# Nanobody substitutions at the YjcQ interface

The target is the YjcQ protein from Clostridium, possibly a single domain of it: MNKNFKEIMIKVLKDIGEGKEPKYNRYSVSEGYFSSILDYIRNKDFARGMSVIRSSKTSSERVSGYMNPYLTRSGVTYLNKNI

The starting nanobody, numbered sequentially like the target: QVQLVESGGGLVQAGGSLRLSCAASGRTSGIRIMGWFRQAPGKEREIVGAIRLSTGSTYYADSVRGRVTISRDYAQNTVYLQMNSLKPEDTAVYYCAALFPNMALSEVEEDDFDYWGQGTQVTVSS

Modelled complex:
Amino acid sequence: MNKNFKEIMIKVLKDIGEGKEPKYNRYSVSEGYFSSILDYIRNKDFARGMSVIRSSKTSSERVSGYMNPYLTRSGVTYLNKNI
Amino acid sequence: QVQLVESGGGLVQAGGSLRLSCAASGRTSGIRIMGWFRQAPGKEREIVGAIRLSTGSTYYADSVRGRVTISRDYAQNTVYLQMNSLKPEDTAVYYCAALFPNMALSEVEEDDFDYWGQGTQVTVSS
């Protein structure tokens, strides 16, 4: 994971922990890049409560947004070690 | 700072019901989760359940599932613990606690909570 990706992901996790809805334009990134960050967060189980869409072409799932997201213990632990 | 005050404890016969209240005051805007805990004589304090204030979602420990309900009065910064079908083993001091990080309800532990009430005694007689 590159340094810029990690920095933005940490900001997203902090916002989730503070009960703020993370939105791509708050972090000055494209929707696609933001979706990649949310996919990583979901795959690492750092947070839950995200919207997921399924690709009809590949049957893969992608995070497309959020609906009342919250941190897991893994997410809280990760933040504590990286802030 | 935040102050939490429990009320509604007392003596009740087995099979009875009791409703506890926890009023939060002070700088309460940062509270995301409220928890109910209990400590029976000679035992460690254990979780009873928790509620996410933003959604009303709840979690209950297996030992009380089906017998307790946690609810909130969003406007009054108050949460409630309704206990039904009380048993002598429910005898304990009951505490409410507040947690600031917005985290998973099923993963909260005693050490996560930032503020605690003084506790209220519940005694269930046979």
């Amino acid at each position: 994971m590159n340094k810029n990706f990690k920095e933005i992901m940490i900001k997203v996790l902090k916002d989730i922990g503070e009960g703020k809805e993370p939105k791509y334009n708050r972090y000055s990134v494209s929707e696609g890049y933001f979706s990649s960050i949310l996919d990583y967060i979901r795959n690492k189980d750092f947070a839950r409560g995200m919207s997921v869409i399924r690709s009809s072409k590949t049957s893969s799932e992608r995070v497309s947004g959020y609906m009342n997201p919250y941190l897991t213990r893994s997410g809280v632990t990760y933040l504590n070690k990286n802030i | 700072q935040v102050q939490l005050v429990e009320s509604g404890g007392g003596l009740v016969q087995a099979g009875g019901s009791l409703r506890l209240s926890c009023a939060a005051s002070g700088r309460t805007s940062g509270i995301r989760i409220m928890g109910w805990f209990r400590q029976a004589p000679g035992k460690e304090r254990e979780i009873v359940g928790a509620i996410r204030l933003s959604t009303g979602s709840t979690y209950y420990a297996d030992s009380v599932r089906g017998r307790v309900t946690i609810s909130r009065d969003y406007a009054q910064n108050t949460v409630y613990l309704q206990m039904n079908s009380l048993k002598p083993e429910d005898t304990a001091v009951y505490y409410c606690a507040a947690l600031f990080p917005n985290m998973a309800l099923s993963e909260v532990e005693e050490d996560d909570f930032d503020y605690w009430g003084q506790g209220t005694q519940v005694t269930v007689s046979s």

Every structure and outcome here is a computed prediction, and none rests on a binding measurement.

## CDR1 and the edge of CDR3

R32N/V108T scores above the starting nanobody and becomes the working design. In CDR1, R32 lay against target E18 and hydrogen-bonded to its backbone, whereas the shorter N32 only grazes target G17, E18 and G19. Position 108 in CDR3 just brushes target R73 with either side chain.

Nearby, binder N102 gains a hydrogen bond to the target's I16 backbone and packs against G19, while binder M103 and E107 lose packing on target R73 and T72, respectively. Better seating of N102 may explain the gain, but neither substitution can be credited alone.

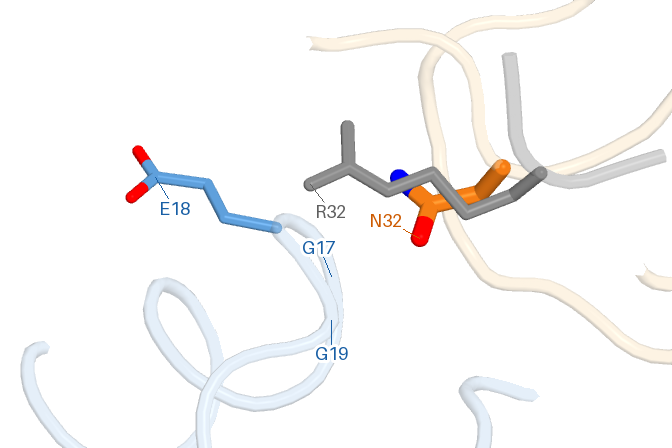
R32N beside target G17, E18 and G19, with the old side chain gray, the new one orange and target residues blue. In every panel, a dashed line is a polar contact in that particular model; only those that persist from model to model count as bonds in the text.

## CDR3 along the target's 69–73 stretch

E107L scores far below the working design, and the model finds no reliable way to dock it. Binder E107 rests on target R73 and hydrogen-bonds with it through backbone groups on both partners. Leucine keeps a backbone but has no polar tip, which probably suits this charged patch poorly.

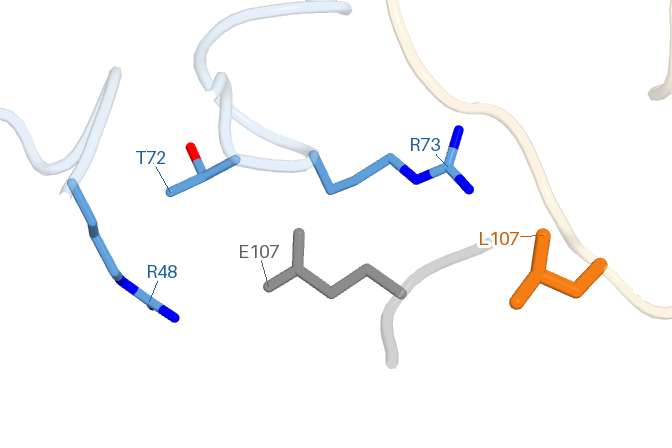
E107L laid onto the earlier design's pose, with target R48, T72 and R73.

With R52Q/A104I, the design scores far below the working one and has no convincing binding mode. R52 in CDR2 and A104 in CDR3 both lean on target Y70, and A104 also pairs backbone to backbone with target L71. Such pairing draws the chains close, so a branched isoleucine may not fit, although losing the arginine could matter too.

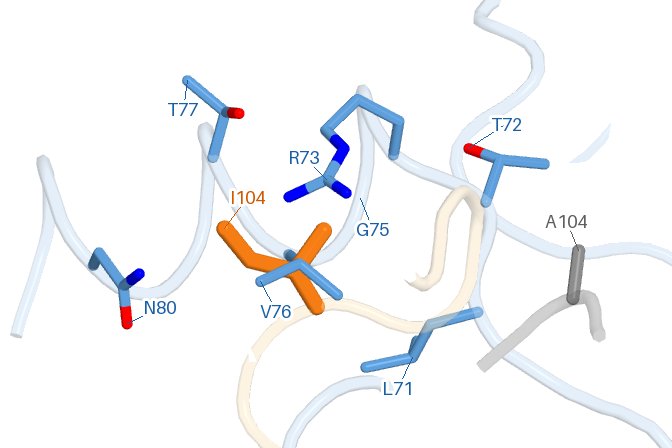
A104I superimposed on the earlier design's pose, among target L71, T72, R73, G75, V76, T77 and N80.

F100L/N102K also scores far below the working design, leaving the complex uncertain. Binder F100 hardly reaches target G17, but N102 is heavily engaged. Its side chain hydrogen-bonds to the target backbone at I16 and P69, its own backbone pairs with G17 and L71, and it packs against G17, G19 and Y70. A long, charged lysine seems unlikely to reproduce that arrangement, making it the stronger suspect.

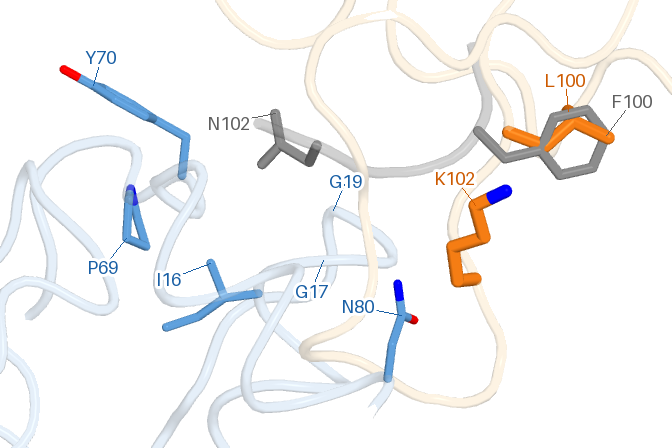
N102K and F100L placed on the earlier design's pose, with target I16, G17, G19, P69, Y70 and N80.

F100L/E107V scores far below the working design, with no dependable placement on the target. Like leucine, valine removes the polar group that binder E107 brings to target R73. That echo of E107L points toward position 107, though F100L is never tested alone.

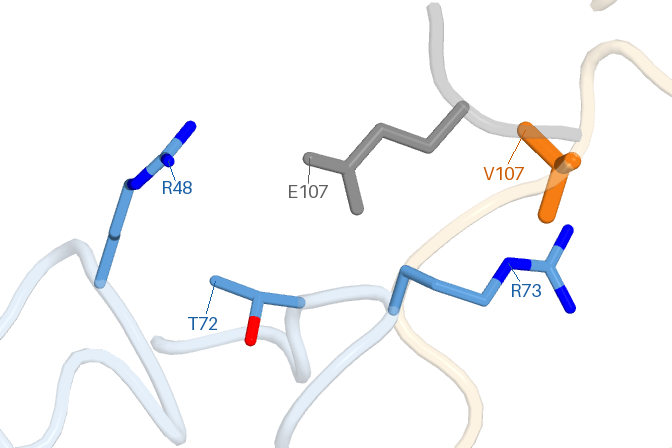
E107V overlaid on the earlier design's pose, near target R48, T72 and R73.

The A104Y/D112W variant scores far below the working design and cannot be docked with confidence. It puts a large ring where binder A104 sits close to target Y70 and L71, and removes the salt bridge from binder D112 to target R73. Either crowding or the lost charge pair could be responsible.

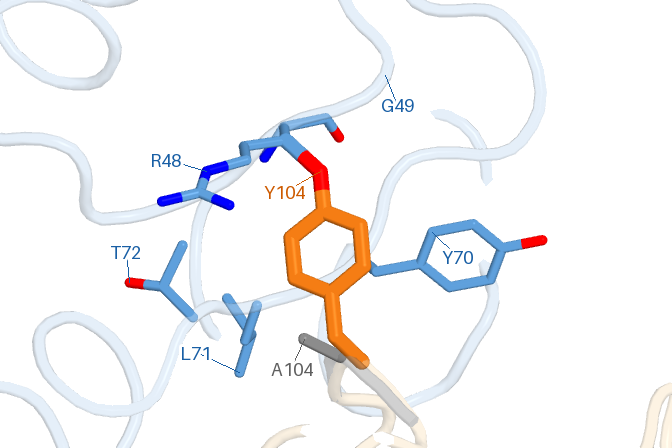
A104Y beside target R48, G49, Y70, L71 and T72.

For T108I/D112H, the prediction scores far below the working design and offers no trustworthy pose. Binder T108 makes only glancing contact with target R73, while histidine lacks the negative charge that D112 uses to pair with it. Both unfavorable variants at 112 remove this charge, which suggests it matters, but each carries a second substitution.

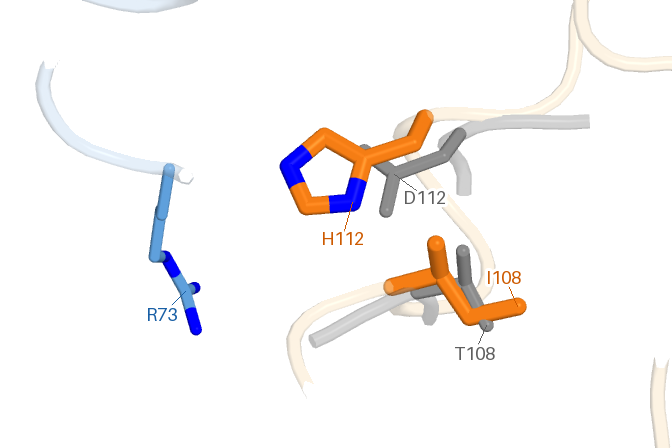
D112H and T108I with target R73.

## Around target G17, and the periphery

N102M scores far below the working design, and its orientation on the target is unresolved. This single substitution shows that binder position 102 is sensitive in its own right. Methionine can pack, but it has no amide to bond with the target backbone at I16 and P69.

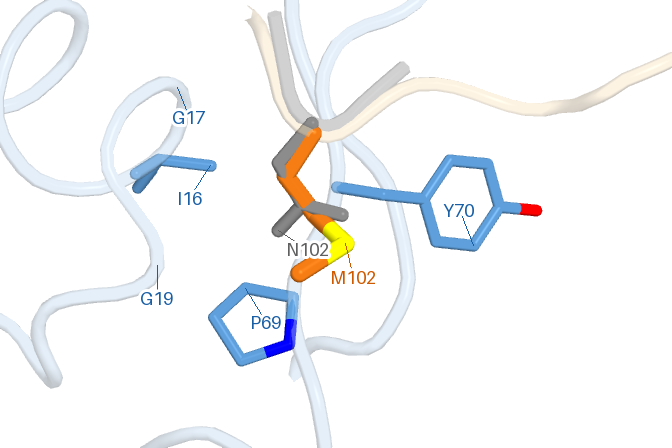
N102M among target I16, G17, G19, P69 and Y70.

S57D/F100K scores above the working design and takes its place. Position 57 in CDR2 has no persistent target contact before or after, and K100 skims target G17 just as F100 did. The contacts do not explain the gain, though they show that position 100 need not be aromatic.

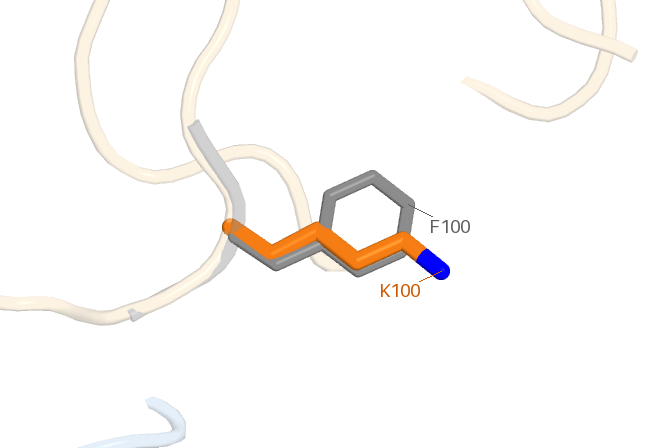
F100K, with no target residue close enough to draw.

N102I/M103R scores far below the new working design, without a credible docked structure. Isoleucine removes the hydrogen-bonding side chain at binder 102. Arginine puts a charge where binder M103 lay on the hydrophobic target residues L71 and V76. Both look unsuitable, but given N102M, the change at 102 could account for the drop by itself.

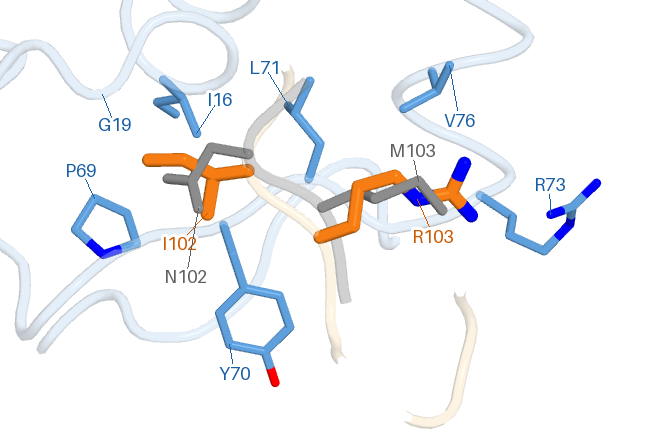
N102I and M103R with target I16, G19, P69, Y70, L71, R73 and V76.

N102D, a much subtler change, scores far below the working design and yields no settled pose either. Aspartate is nearly the same shape as asparagine, but replaces the amide NH2 with a charged oxygen. The likely problem is that the target's I16 and P69 carbonyls need a hydrogen-bond donor and now face an acceptor.

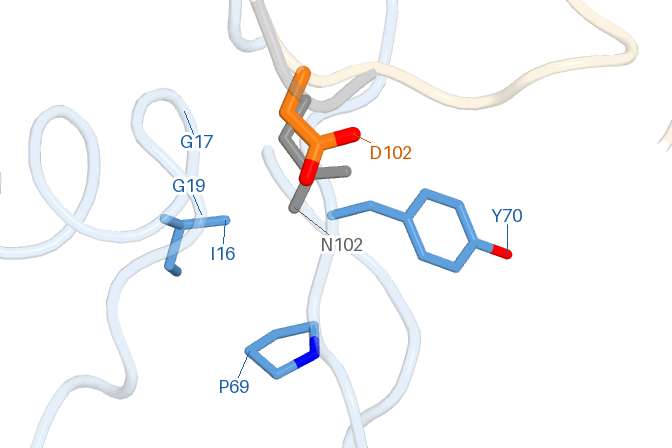
N102D next to target I16, G17, G19, P69 and Y70.

G30T/S106D scores above the working design and is carried forward. Neither position 30 in CDR1 nor 106 in CDR3 holds a steady target contact, before or after. Elsewhere, binder M103 regains its packing on target R73, and binder E107 forms a salt bridge with target R48. The benefit may come indirectly through loop positioning, and it belongs to the pair.

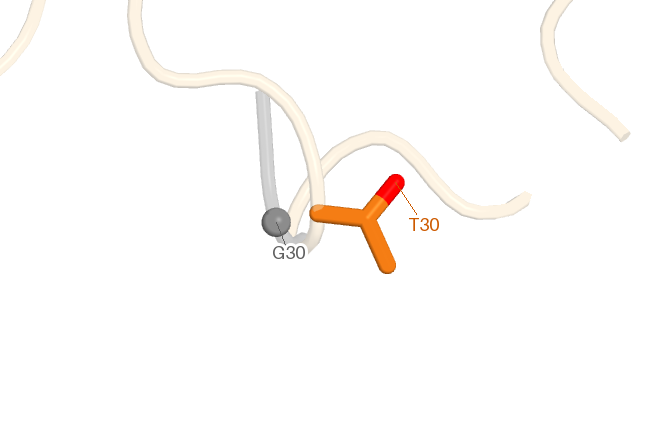
G30T, with no target residue near enough to be shown.

N102W scores far below the working design, and no well-defined complex emerges. Tryptophan does have a donor, but a single NH on a bulky ring probably cannot reach both target I16 and P69 as the compact asparagine does.

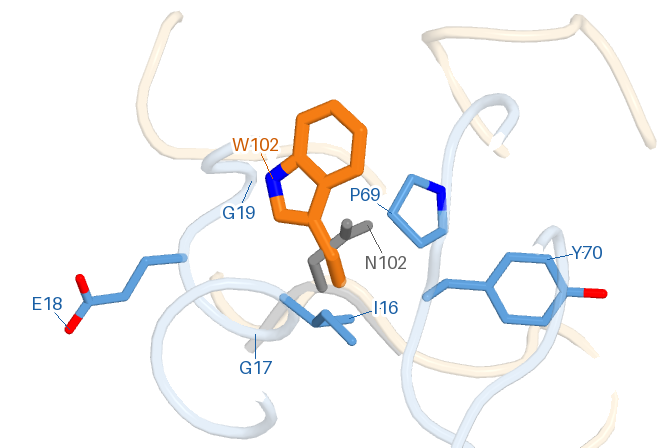
N102W with target I16, G17, E18, G19, P69 and Y70.

N102E likewise scores far below the working design, this time with a pose to inspect. Binder E102 keeps the backbone pairing with target G17 and L71 and still packs on G17 and Y70. It loses the hydrogen bonds to I16 and P69, along with the G19 contact. This supports the inference that the site needs a small side-chain donor as well as backbone pairing.

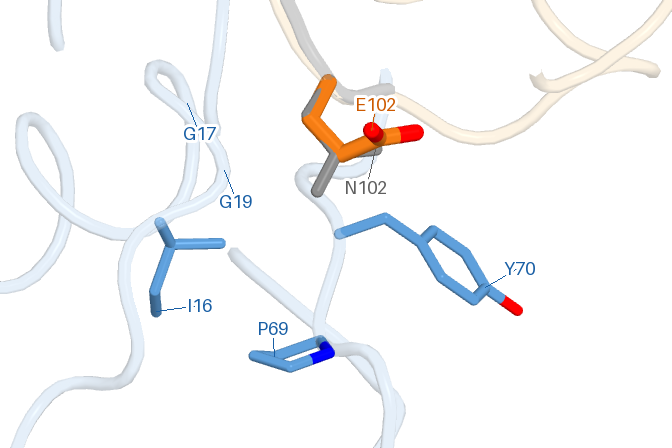
N102E beside target I16, G17, G19, P69 and Y70.

## The R73 and V76 side

E107N scores far below the working design. Binder N107 retains the hydrogen bonds and packing with target R73, and binder E109 now packs there too, but the salt bridge to target R48 and the packing on T72 disappear. Polarity alone is apparently insufficient. Leucine and valine scored poorly before the R48 bridge appeared, so glutamate's charge or reach probably matters beyond that one pairing.

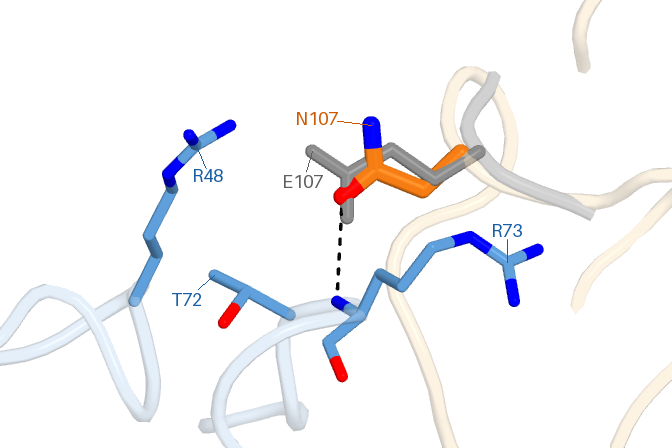
E107N with target R48, T72 and R73.

P101I scores above the working design and replaces it. Binder P101 only brushed target G17, whereas I101 packs against G17, L71 and V76, plausibly covering more of the hydrophobic patch that M103 shares. Binder N32 also gains a hydrogen bond to the target's E18 backbone. The design improves despite losing M103's contact with target R73 and E107's salt bridge to target R48, so neither appears essential.

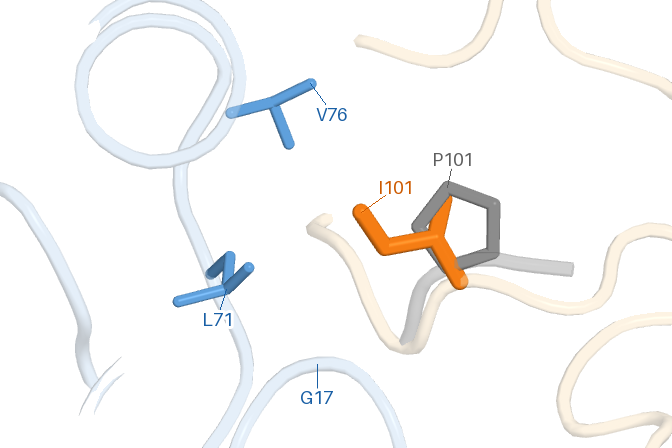
P101I beside target G17, L71 and V76.

## The whole interface

The best design overall carries G30T/R32N/S57D/F100K/P101I/S106D/V108T. It scores far above the starting nanobody, and its interface is predicted with confidence.

Its sequence is: QVQLVESGGGLVQAGGSLRLSCAASGRTSTINIMGWFRQAPGKEREIVGAIRLSTGDTYYADSVRGRVTISRDYAQNTVYLQMNSLKPEDTAVYYCAALKINMALDETEEDDFDYWGQGTQVTVSS

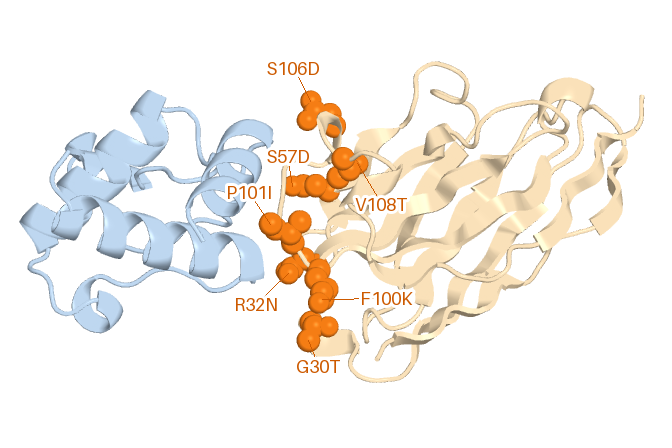
The final complex, with the target pale blue, the binder pale orange and side chains that differ from the start as orange spheres.

The predictions favor a binder whose CDR3 pairs with the exposed target backbone at G17 and L71. Asparagine at binder 102 is central, as a compact donor to target I16 and P69. Around it, the favored pattern is hydrophobic I101 and M103 on target L71 and V76, a small A104 against Y70, and acidic E107 and D112 at R73. The evidence is direct for 101, 102 and 107, while 103, 104 and 112 were changed only in pairs.

At the rim, binder N32 bonds to the target's E18 backbone, and R52 and T55 rest on target Y70 and N68. Binder positions 30, 57, 100, 106 and 108 make little contact and accept the polar or charged residues carried forward. The predictions argue against replacing N102, even with aspartate, or neutralizing E107, and more tentatively against enlarging A104 or removing the charge of D112.